# Fitting a nanobody to the RelE toxin

A protein surface that mixes small nonpolar side chains with polar and charged ones poses a chemical problem: a binder must cover the nonpolar patches while compensating the polar groups for the water they lose. The site here, spread over helix, strand and loop, belongs to the addiction module toxin RelE from Actinomycetaceae, and the sequence may represent one domain of it.

Target sequence: MWIFQFHETGCKAVFKKFAPQQALLEDAITHALNAQLETDFVKTKLASRRTFEGLKVYECRVNTGKLPALRVAFTVRDRTVTVVYLSNHIQKSDFTHEIEAFLK

Starting nanobody: EVQLQASGGGLVQPGGSLRLSCAASGIVSRIQIMSWYRQAPGKQREVVATIMRDGSTKYQDSVEGRFTISRDMAKNTVYLQMNSLKPEDTAVYFCNALTQGDDVTFYWGQGTQVTVSS

This is the structural model for those sequences.
Amino acid sequence: MWIFQFHETGCKAVFKKFAPQQALLEDAITHALNAQLETDFVKTKLASRRTFEGLKVYECRVNTGKLPALRVAFTVRDRTVTVVYLSNHIQKSDFTHEIEAFLK
Amino acid sequence: EVQLQASGGGLVQPGGSLRLSCAASGIVSRIQIMSWYRQAPGKQREVVATIMRDGSTKYQDSVEGRFTISRDMAKNTVYLQMNSLKPEDTAVYFCNALTQGDDVTFYWGQGTQVTVSS
Repeated sequence: MWIFQFHETGCKAVFKKFAPQQALLEDAITHALNAQLETDFVKTKLASRRTFEGLKVYECRVNTGKLPALRVAFTVRDRTVTVVYLSNHIQKSDFTHEIEAFLK
Repeated sequence: EVQLQASGGGLVQPGGSLRLSCAASGIVSRIQIMSWYRQAPGKQREVVATIMRDGSTKYQDSVEGRFTISRDMAKNTVYLQMNSLKPEDTAVYFCNALTQGDDVTFYWGQGTQVTVSS
């Protein structure tokens, strides 16, 4: 199975803002990314042309129904999925600005 | 759109068993993952058991070995067999479905109460 990790700096603002729900958010994100992995990323879009540690950065919008909707930026290496950035600003232009500033 | 109907809750003695059912209807072909969550009074909702499209399963540590998630593909129904029930399993249990399209979307069923008490 896949190993999921959350980048401390890139996820910090969302986890701090929604601290009472952090465990539920982590579960929702993990389930969402498992679903993306089952498609072998055929329909998964890049978050940016910039890379993170030499890896392509993918993006997924997650509608939780009970929790705030999120955009998730992630990388894949070996059997590990790393969530490099989270945002509750779900408009694509806002998220692109945030992730490109984060990736520099 | 997906609709979920959960049932099978009730009152049981410690050590007893219950089987929960969750029937899915609507655009069920997009469902990738189904899960059972639970929420005890004053606590956050937490995932209990998950079944993925490929049939693989994952369990919360406190229920592994006692609970079994399974599905009937023909009926679009997911089950939670709960054995060796303990008072700490008392909660409202919720069925959840994850669908995949352009976005990932979660759908929730109505809760069903499970009470474990002597």

All structures and binding changes here are computed by a model that evaluates predicted interfaces, and none is measured. Numbering runs sequentially along each chain, with no antibody scheme. Each round edits the best nanobody so far, called the reference, and is judged against it. The first reference is the starting design, which the model cannot place reliably on the target.

## Round 1: V104T

What happens when a hydroxyl replaces a methyl group in the binder's CDR3 loop?

V104T leaves predicted binding about the same, so the starting design remains the reference. T104 rests against target C60 and forms a backbone hydrogen bond with target R61. Without a reliable starting pose, there is no telling whether these contacts are new.

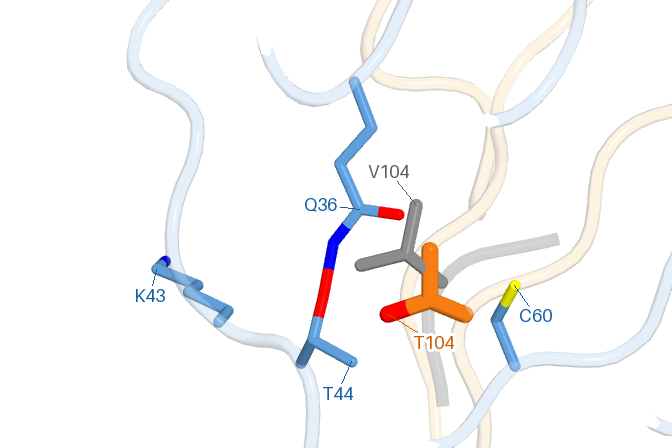
V104T near target Q36, K43, T44 and C60, with the old binder laid onto the new pose, the old side chain gray, the new one orange and target residues blue. Each close-up shows one of several predicted models, with close polar atoms joined by dashes; the text follows the consensus of the predictions, so the two can differ.

## Round 2: D54R+L98V

How does a charge reversal in CDR2 combine with a shorter side chain in CDR3?

D54R+L98V is predicted to boost binding greatly and becomes the reference. The binder now has a defined pose. Its R54 forms a salt bridge with target D40, lies against target E38 and hydrogen-bonds with it through backbone groups, while V98 meets target A35. Arginine plausibly suits an acidic patch that would repel aspartate, but this round cannot divide the credit between the edits.

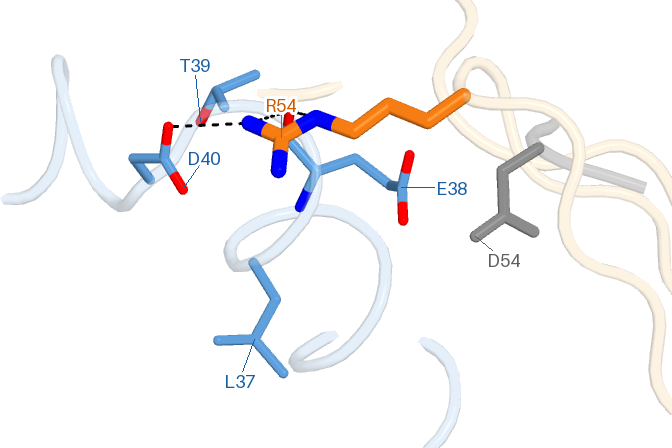
D54R beside target L37, E38, T39 and D40.

## Round 3: D103K

What does an acid-to-base swap do in CDR3?

D103K gives a predicted loss and is dropped. Binder D103 forms a salt bridge with target R61. Lysine still lies against that arginine, but now brings a positive charge close to another, so repulsion is a likely cause.

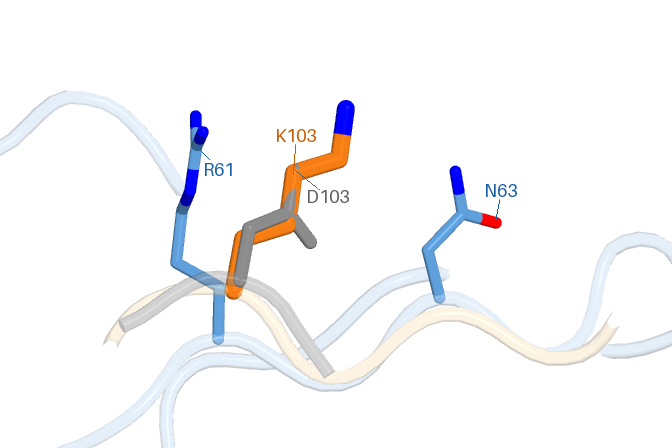
D103K with target R61 and N63.

## Round 4: D103E+F106L

How does CDR3 fare with a longer acid and a leucine in place of an aromatic ring?

D103E+F106L is predicted to diminish binding, and the reference stands. E103 keeps the salt bridge to target R61 and hydrogen-bonds to target N63. Whereas F106 spans target A28, H31, A32 and T64, leucine reaches only A28 and T64. Poorer coverage of the helix may be the cost, although contacts shift elsewhere too and neither edit is tested alone.

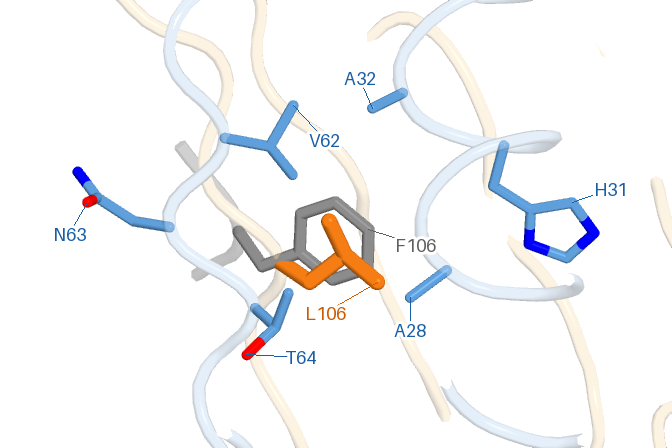
F106L among target A28, H31, A32, V62, N63 and T64.

## Round 5: R54Y

What follows when tyrosine faces the acidic patch?

R54Y is predicted to destabilize the complex, so arginine stays. Tyrosine still leans on target E38, but the hydrogen bonds there and the salt bridge to target D40 disappear. Binder M52 also leaves target N34. Bulk alone seems unable to replace arginine's polar interactions.

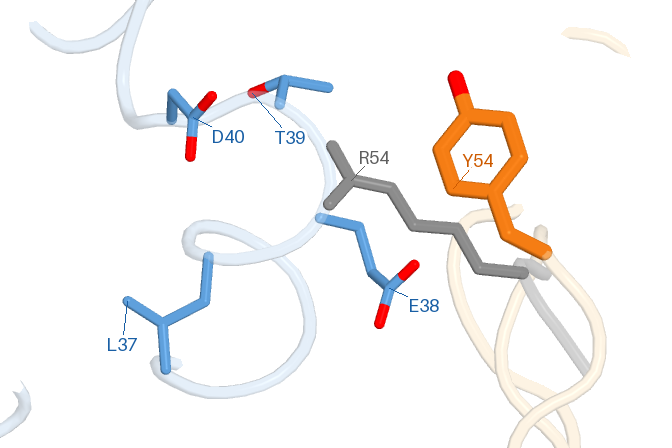
R54Y beside target L37, E38, T39 and D40.

## Round 6: S35T+V98L

What is the effect of adding a carbon to each of two side chains facing the helix?

S35T+V98L brings a large predicted loss and is discarded. Binder S35 hydrogen-bonds to target H31, which threonine only grazes. At binder position 98, contact moves from target A35 to H31, and farther away R54 loses its salt bridge to target D40. Crowding around H31 may displace the binder, through either edit or both.

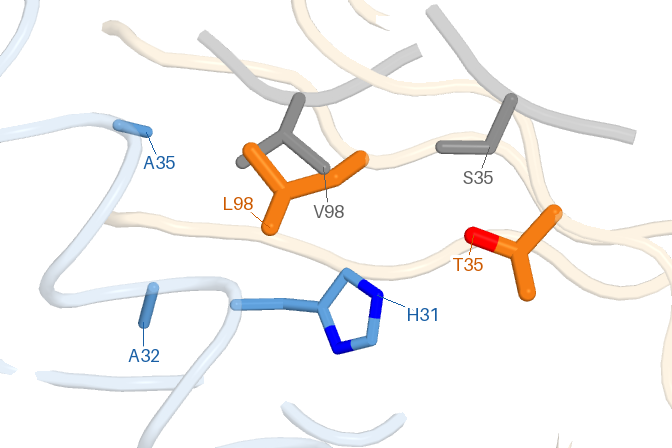
V98L and S35T with target H31, A32 and A35.

## Round 7: R54N+D102N

What if two charged binder residues both become asparagine?

R54N+D102N is predicted to diminish binding and is not kept. N54 hydrogen-bonds to target E38 but cannot form the salt bridge to D40. N102 gains hydrogen bonds to the backbone of target K45 and R61, which D102 hardly reaches, while binder V98 loses target A35. The added bonds apparently fail to offset the losses.

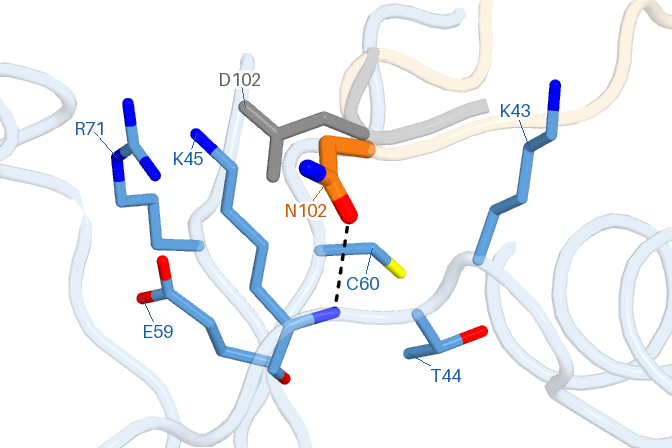
D102N near target K43, T44, K45, E59, C60 and R71.

## Round 8: G101L

How does CDR3 respond when a flexible glycine becomes leucine?

G101L yields a predicted gain and becomes the reference. Neither residue makes a lasting contact with the target. Elsewhere, binder R54 adds a salt bridge to target E38 and a hydrogen bond to the backbone of L37, while binder Q100 stops resting on target T39. Any benefit is probably indirect, perhaps through the shape of the loop.

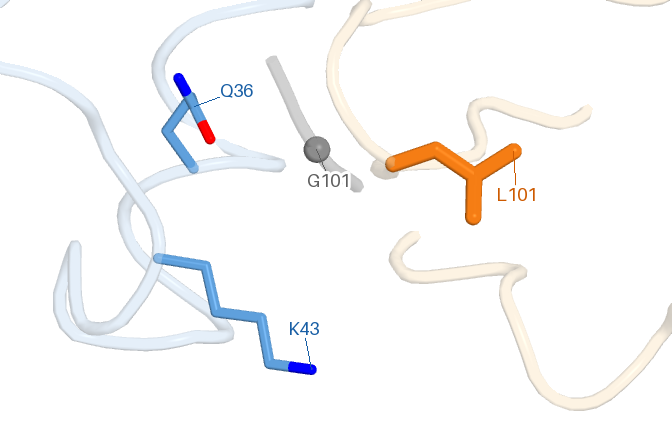
G101L near target Q36 and K43.

## Round 9: I33P

What does proline do at this CDR1 position?

I33P is predicted to destabilize the complex severely and is rejected. Binder I33 sits against target H31, and with proline the model finds no dependable pose. Proline removes a backbone hydrogen-bond donor and restricts the chain, which may distort this part of the binder.

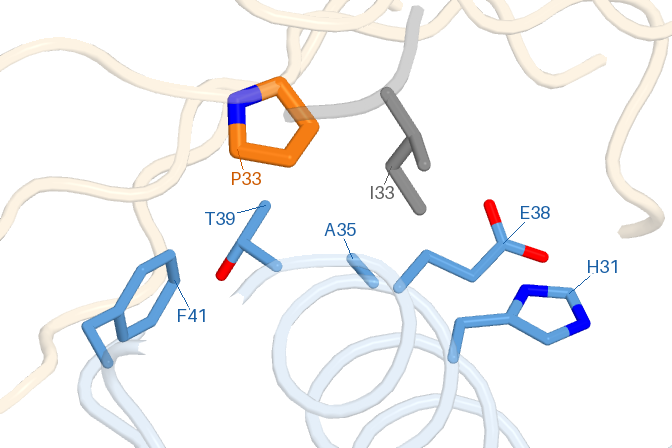
I33P with target H31, A35, E38, T39 and F41.

## Round 10: I33V

And if the same isoleucine is shortened by one carbon?

For I33V the predicted loss is large, so isoleucine stays. Valine keeps the contact with target H31 and also touches N34 and A35, while binder T50 meets H31. These contacts do not explain the result, a reminder that touching more residues need not mean fitting better.

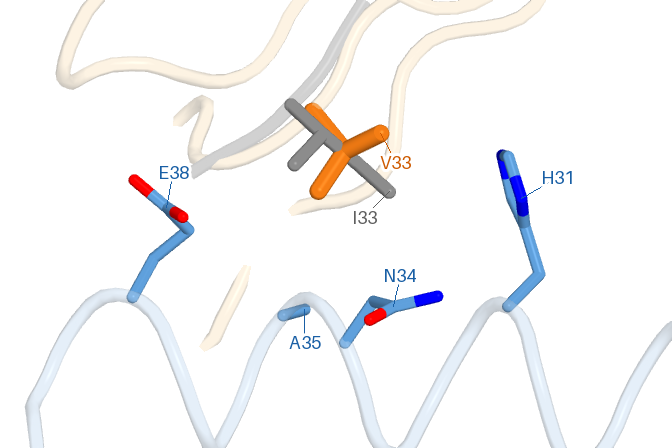
I33V with target H31, N34, A35 and E38.

## Round 11: S35Y+S56R+D102Q+T105N

What comes of editing all three CDRs at once?

S35Y+S56R+D102Q+T105N is predicted to diminish binding sharply, and none of it is kept. The variant cannot be placed with confidence. In the reference, S35 hydrogen-bonds to target H31, T105 brushes target N63, and S56 and D102 have no steady partner. A bulky tyrosine beside H31 is a reasonable suspect, but its effect is not isolated.

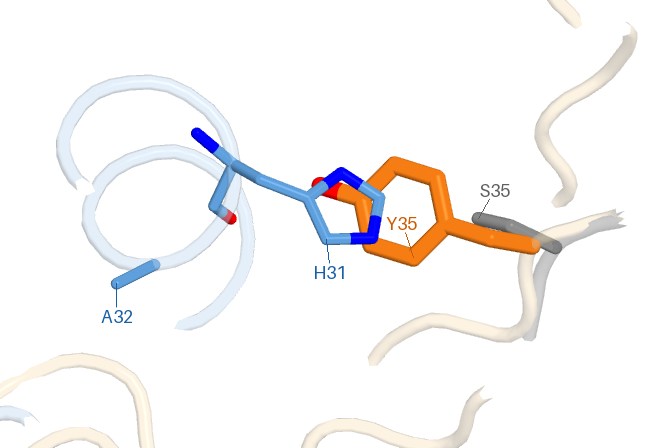
S35Y near target H31 and A32, with the variant laid onto the earlier design's pose.

## Round 12: R54S

How does a small hydroxyl side chain fare at the acidic patch?

A large predicted loss follows from R54S, leaving the reference unchanged. Serine hydrogen-bonds to target E38 but gives up the salt bridges to E38 and D40 and the bond to the L37 backbone. Binder D103 also loses its hydrogen bond to target N63. Polarity without arginine's reach and charge appears insufficient.

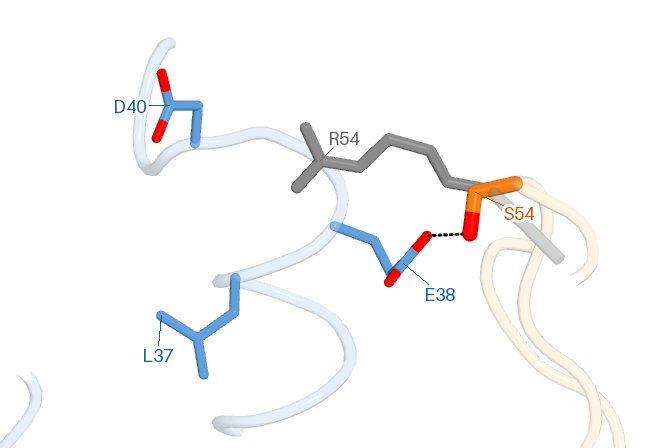
R54S beside target L37, E38 and D40.

## Round 13: V104Y

What happens when an aromatic ring replaces this CDR3 valine?

V104Y is predicted to destabilize the complex greatly and is set aside. Binder V104 nestles against target A32 and Q36 while its backbone pairs with that of target R61 and N63. With tyrosine, no reliable pose remains. The ring probably exceeds the space between helix and strand.

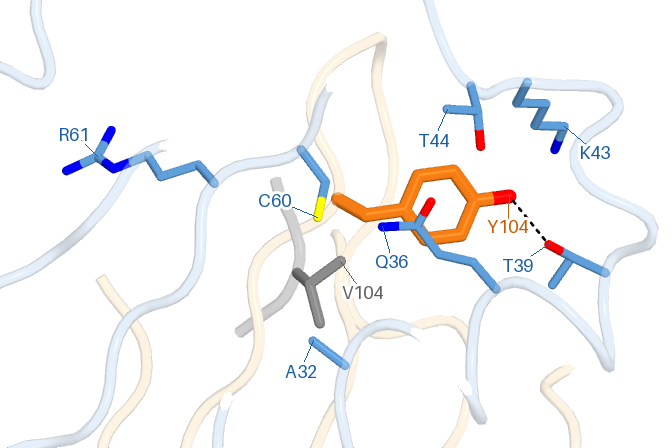
V104Y among target A32, Q36, T39, K43, T44, C60 and R61.

## Round 14: M52I

How does a branched hydrophobic residue compare with an unbranched one in CDR2?

M52I produces a large predicted loss, and methionine is retained. Binder M52 lies against target N34, whereas the isoleucine variant has no trustworthy placement. Branching next to the backbone may prevent a fit that the longer, more flexible methionine achieves.

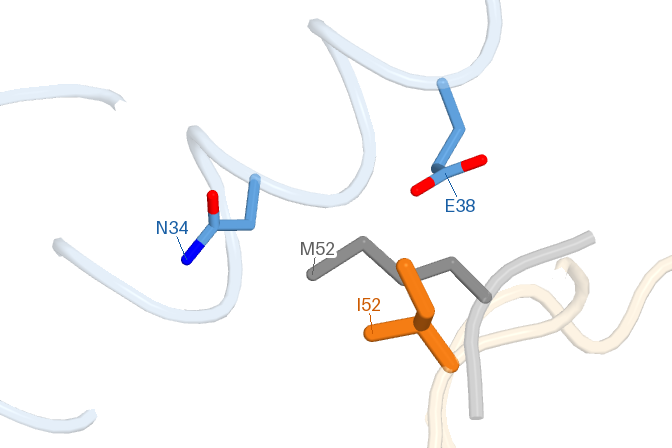
M52I with target N34 and E38.

## Round 15: R54I

What does a purely nonpolar side chain do at binder position 54?

R54I is predicted to diminish binding markedly and is dropped. Isoleucine only skims target E38, with none of arginine's salt bridges or hydrogen bonds. Binder Q32 also loses target T39, and D103 loses its bond to target N63. As with the other neutral replacements, the missing charge is a likely contributor.

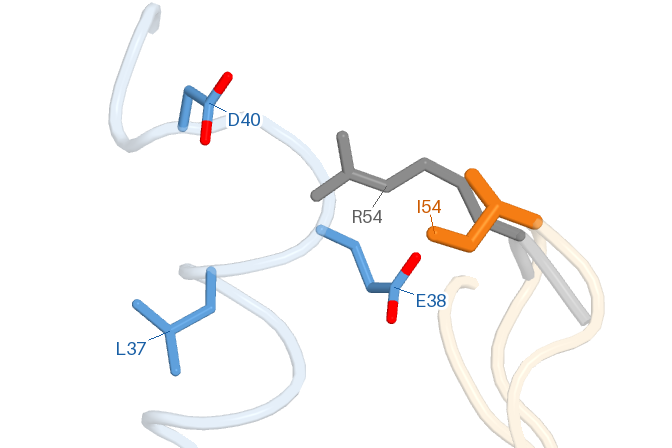
R54I beside target L37, E38 and D40.

## Round 16: N96L

What if an amide at the base of CDR3 becomes a hydrocarbon of similar size?

N96L is predicted to stabilize the complex and becomes the reference. Binder N96 hydrogen-bonds to target H31, which leucine scarcely touches. Binder I33 now meets target N34, and framework Y37 rests on target D27 and hydrogen-bonds to it, although V98 and F106 lose target A35 and A32, respectively. A reseating along the helix may outweigh the lost bond.

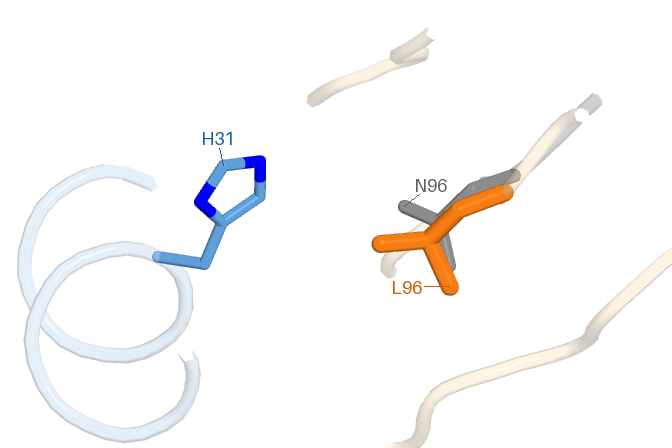
N96L beside target H31.

## Round 17: V28T+Q32M+R54G+S56T

How does the binder fare with two edits in CDR1 and two in CDR2?

V28T+Q32M+R54G+S56T gives a large predicted loss, so the reference holds. G54 retains only a backbone hydrogen bond to target E38, with no salt bridges. M32 keeps target A35 and trades T39 for E38, while T28 and T56 make no lasting contact. Given the earlier single edits at position 54, removing arginine is the likeliest cause, though it is not isolated here.

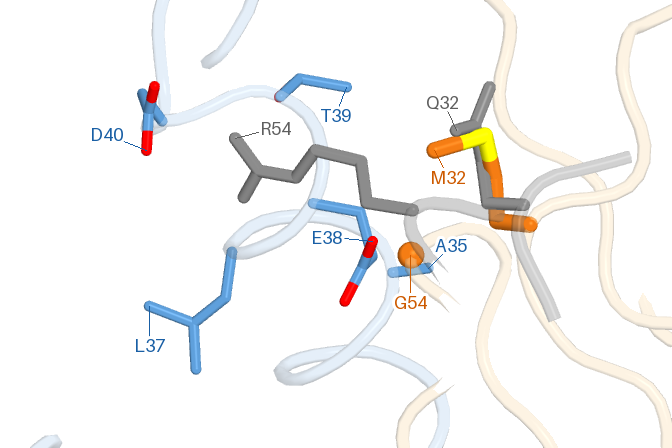
R54G and Q32M with target A35, L37, E38, T39 and D40.

## Round 18: Q32M+S56T+L101G+D103S

What happens when two of those edits are paired with changes in CDR3?

Q32M+S56T+L101G+D103S is predicted to boost binding and becomes the reference. M32 again trades target T39 for E38, and neither T56 nor G101 engages the target steadily. S103 stays against target R61 but loses the salt bridge and the hydrogen bond to N63. No single edit can claim the gain, and the contacts do not clearly explain it. Still, neither leucine at 101 nor an acid at 103 is essential in this setting.

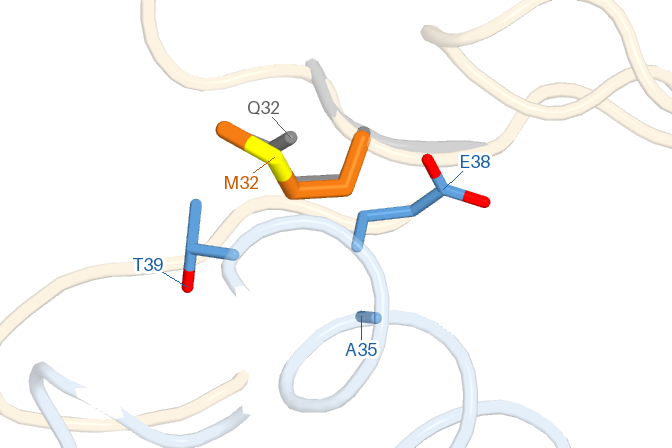
Q32M with target A35, E38 and T39.

## Round 19: V104L

What does one extra carbon do at binder position 104?

V104L is predicted to destabilize the complex substantially and is not adopted. Leucine preserves valine's contacts and also reaches target C60, and binder V98 regains target A35. However, binder I33 leaves target N34, and binder Q44 and Q100 lose hydrogen bonds to target P20 and Q36, respectively. The larger side chain may fit locally only by shifting the rest of the interface.

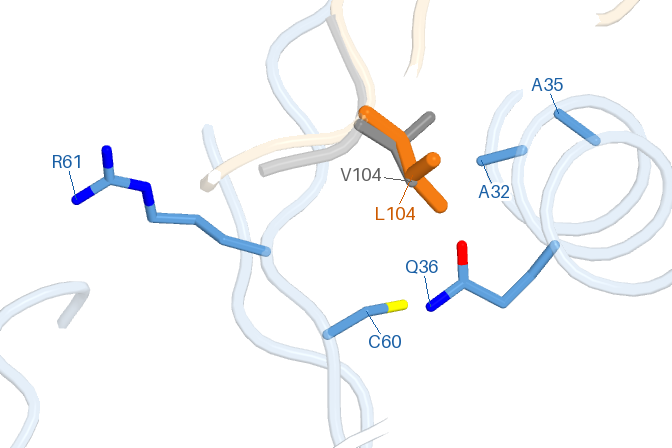
V104L among target A32, A35, Q36, C60 and R61.

## What the target wants from a binder

The best design is the reference from round 18, a large predicted gain over the start, with a confidently modelled interface. It carries Q32M+D54R+S56T+N96L+L98V+D103S, and position 101 is back to glycine.

Final nanobody: EVQLQASGGGLVQPGGSLRLSCAASGIVSRIMIMSWYRQAPGKQREVVATIMRRGTTKYQDSVEGRFTISRDMAKNTVYLQMNSLKPEDTAVYFCLAVTQGDSVTFYWGQGTQVTVSS

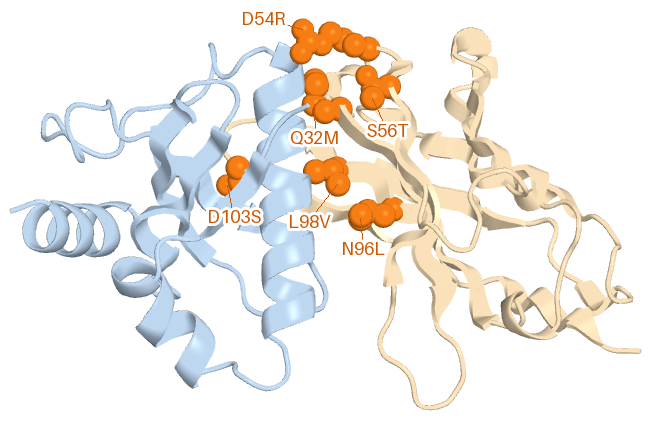
The whole final complex, with the target pale blue, the binder pale orange and side chains that differ from the start as orange spheres.

The predictions favor arginine at binder position 54, where it reaches target E38 and D40 and the neighboring backbone. Every variant that replaces it shows a predicted loss.

Along the target helix, they favor binder I33 against H31, N34 and A35, the flexible binder M52 against N34 and E38, and a small serine at binder position 35 bonding to H31. Framework Y37 adds hydrogen bonds to target D27 and H31, and leucine is preferred to asparagine at binder position 96.

At the target strand, the backbone of binder V104 pairs with R61 and N63, and that of binder F106 with N63, while their side chains cover the helix. The predictions favor a compact residue at 104 and, less certainly, an aromatic ring at 106.

They disfavor lysine at binder position 103 beside target R61, larger residues at 104, proline or valine at 33, and isoleucine at 52. Extra bulk at binder positions 35 and 98 also looks risky, though that evidence comes only from combined edits.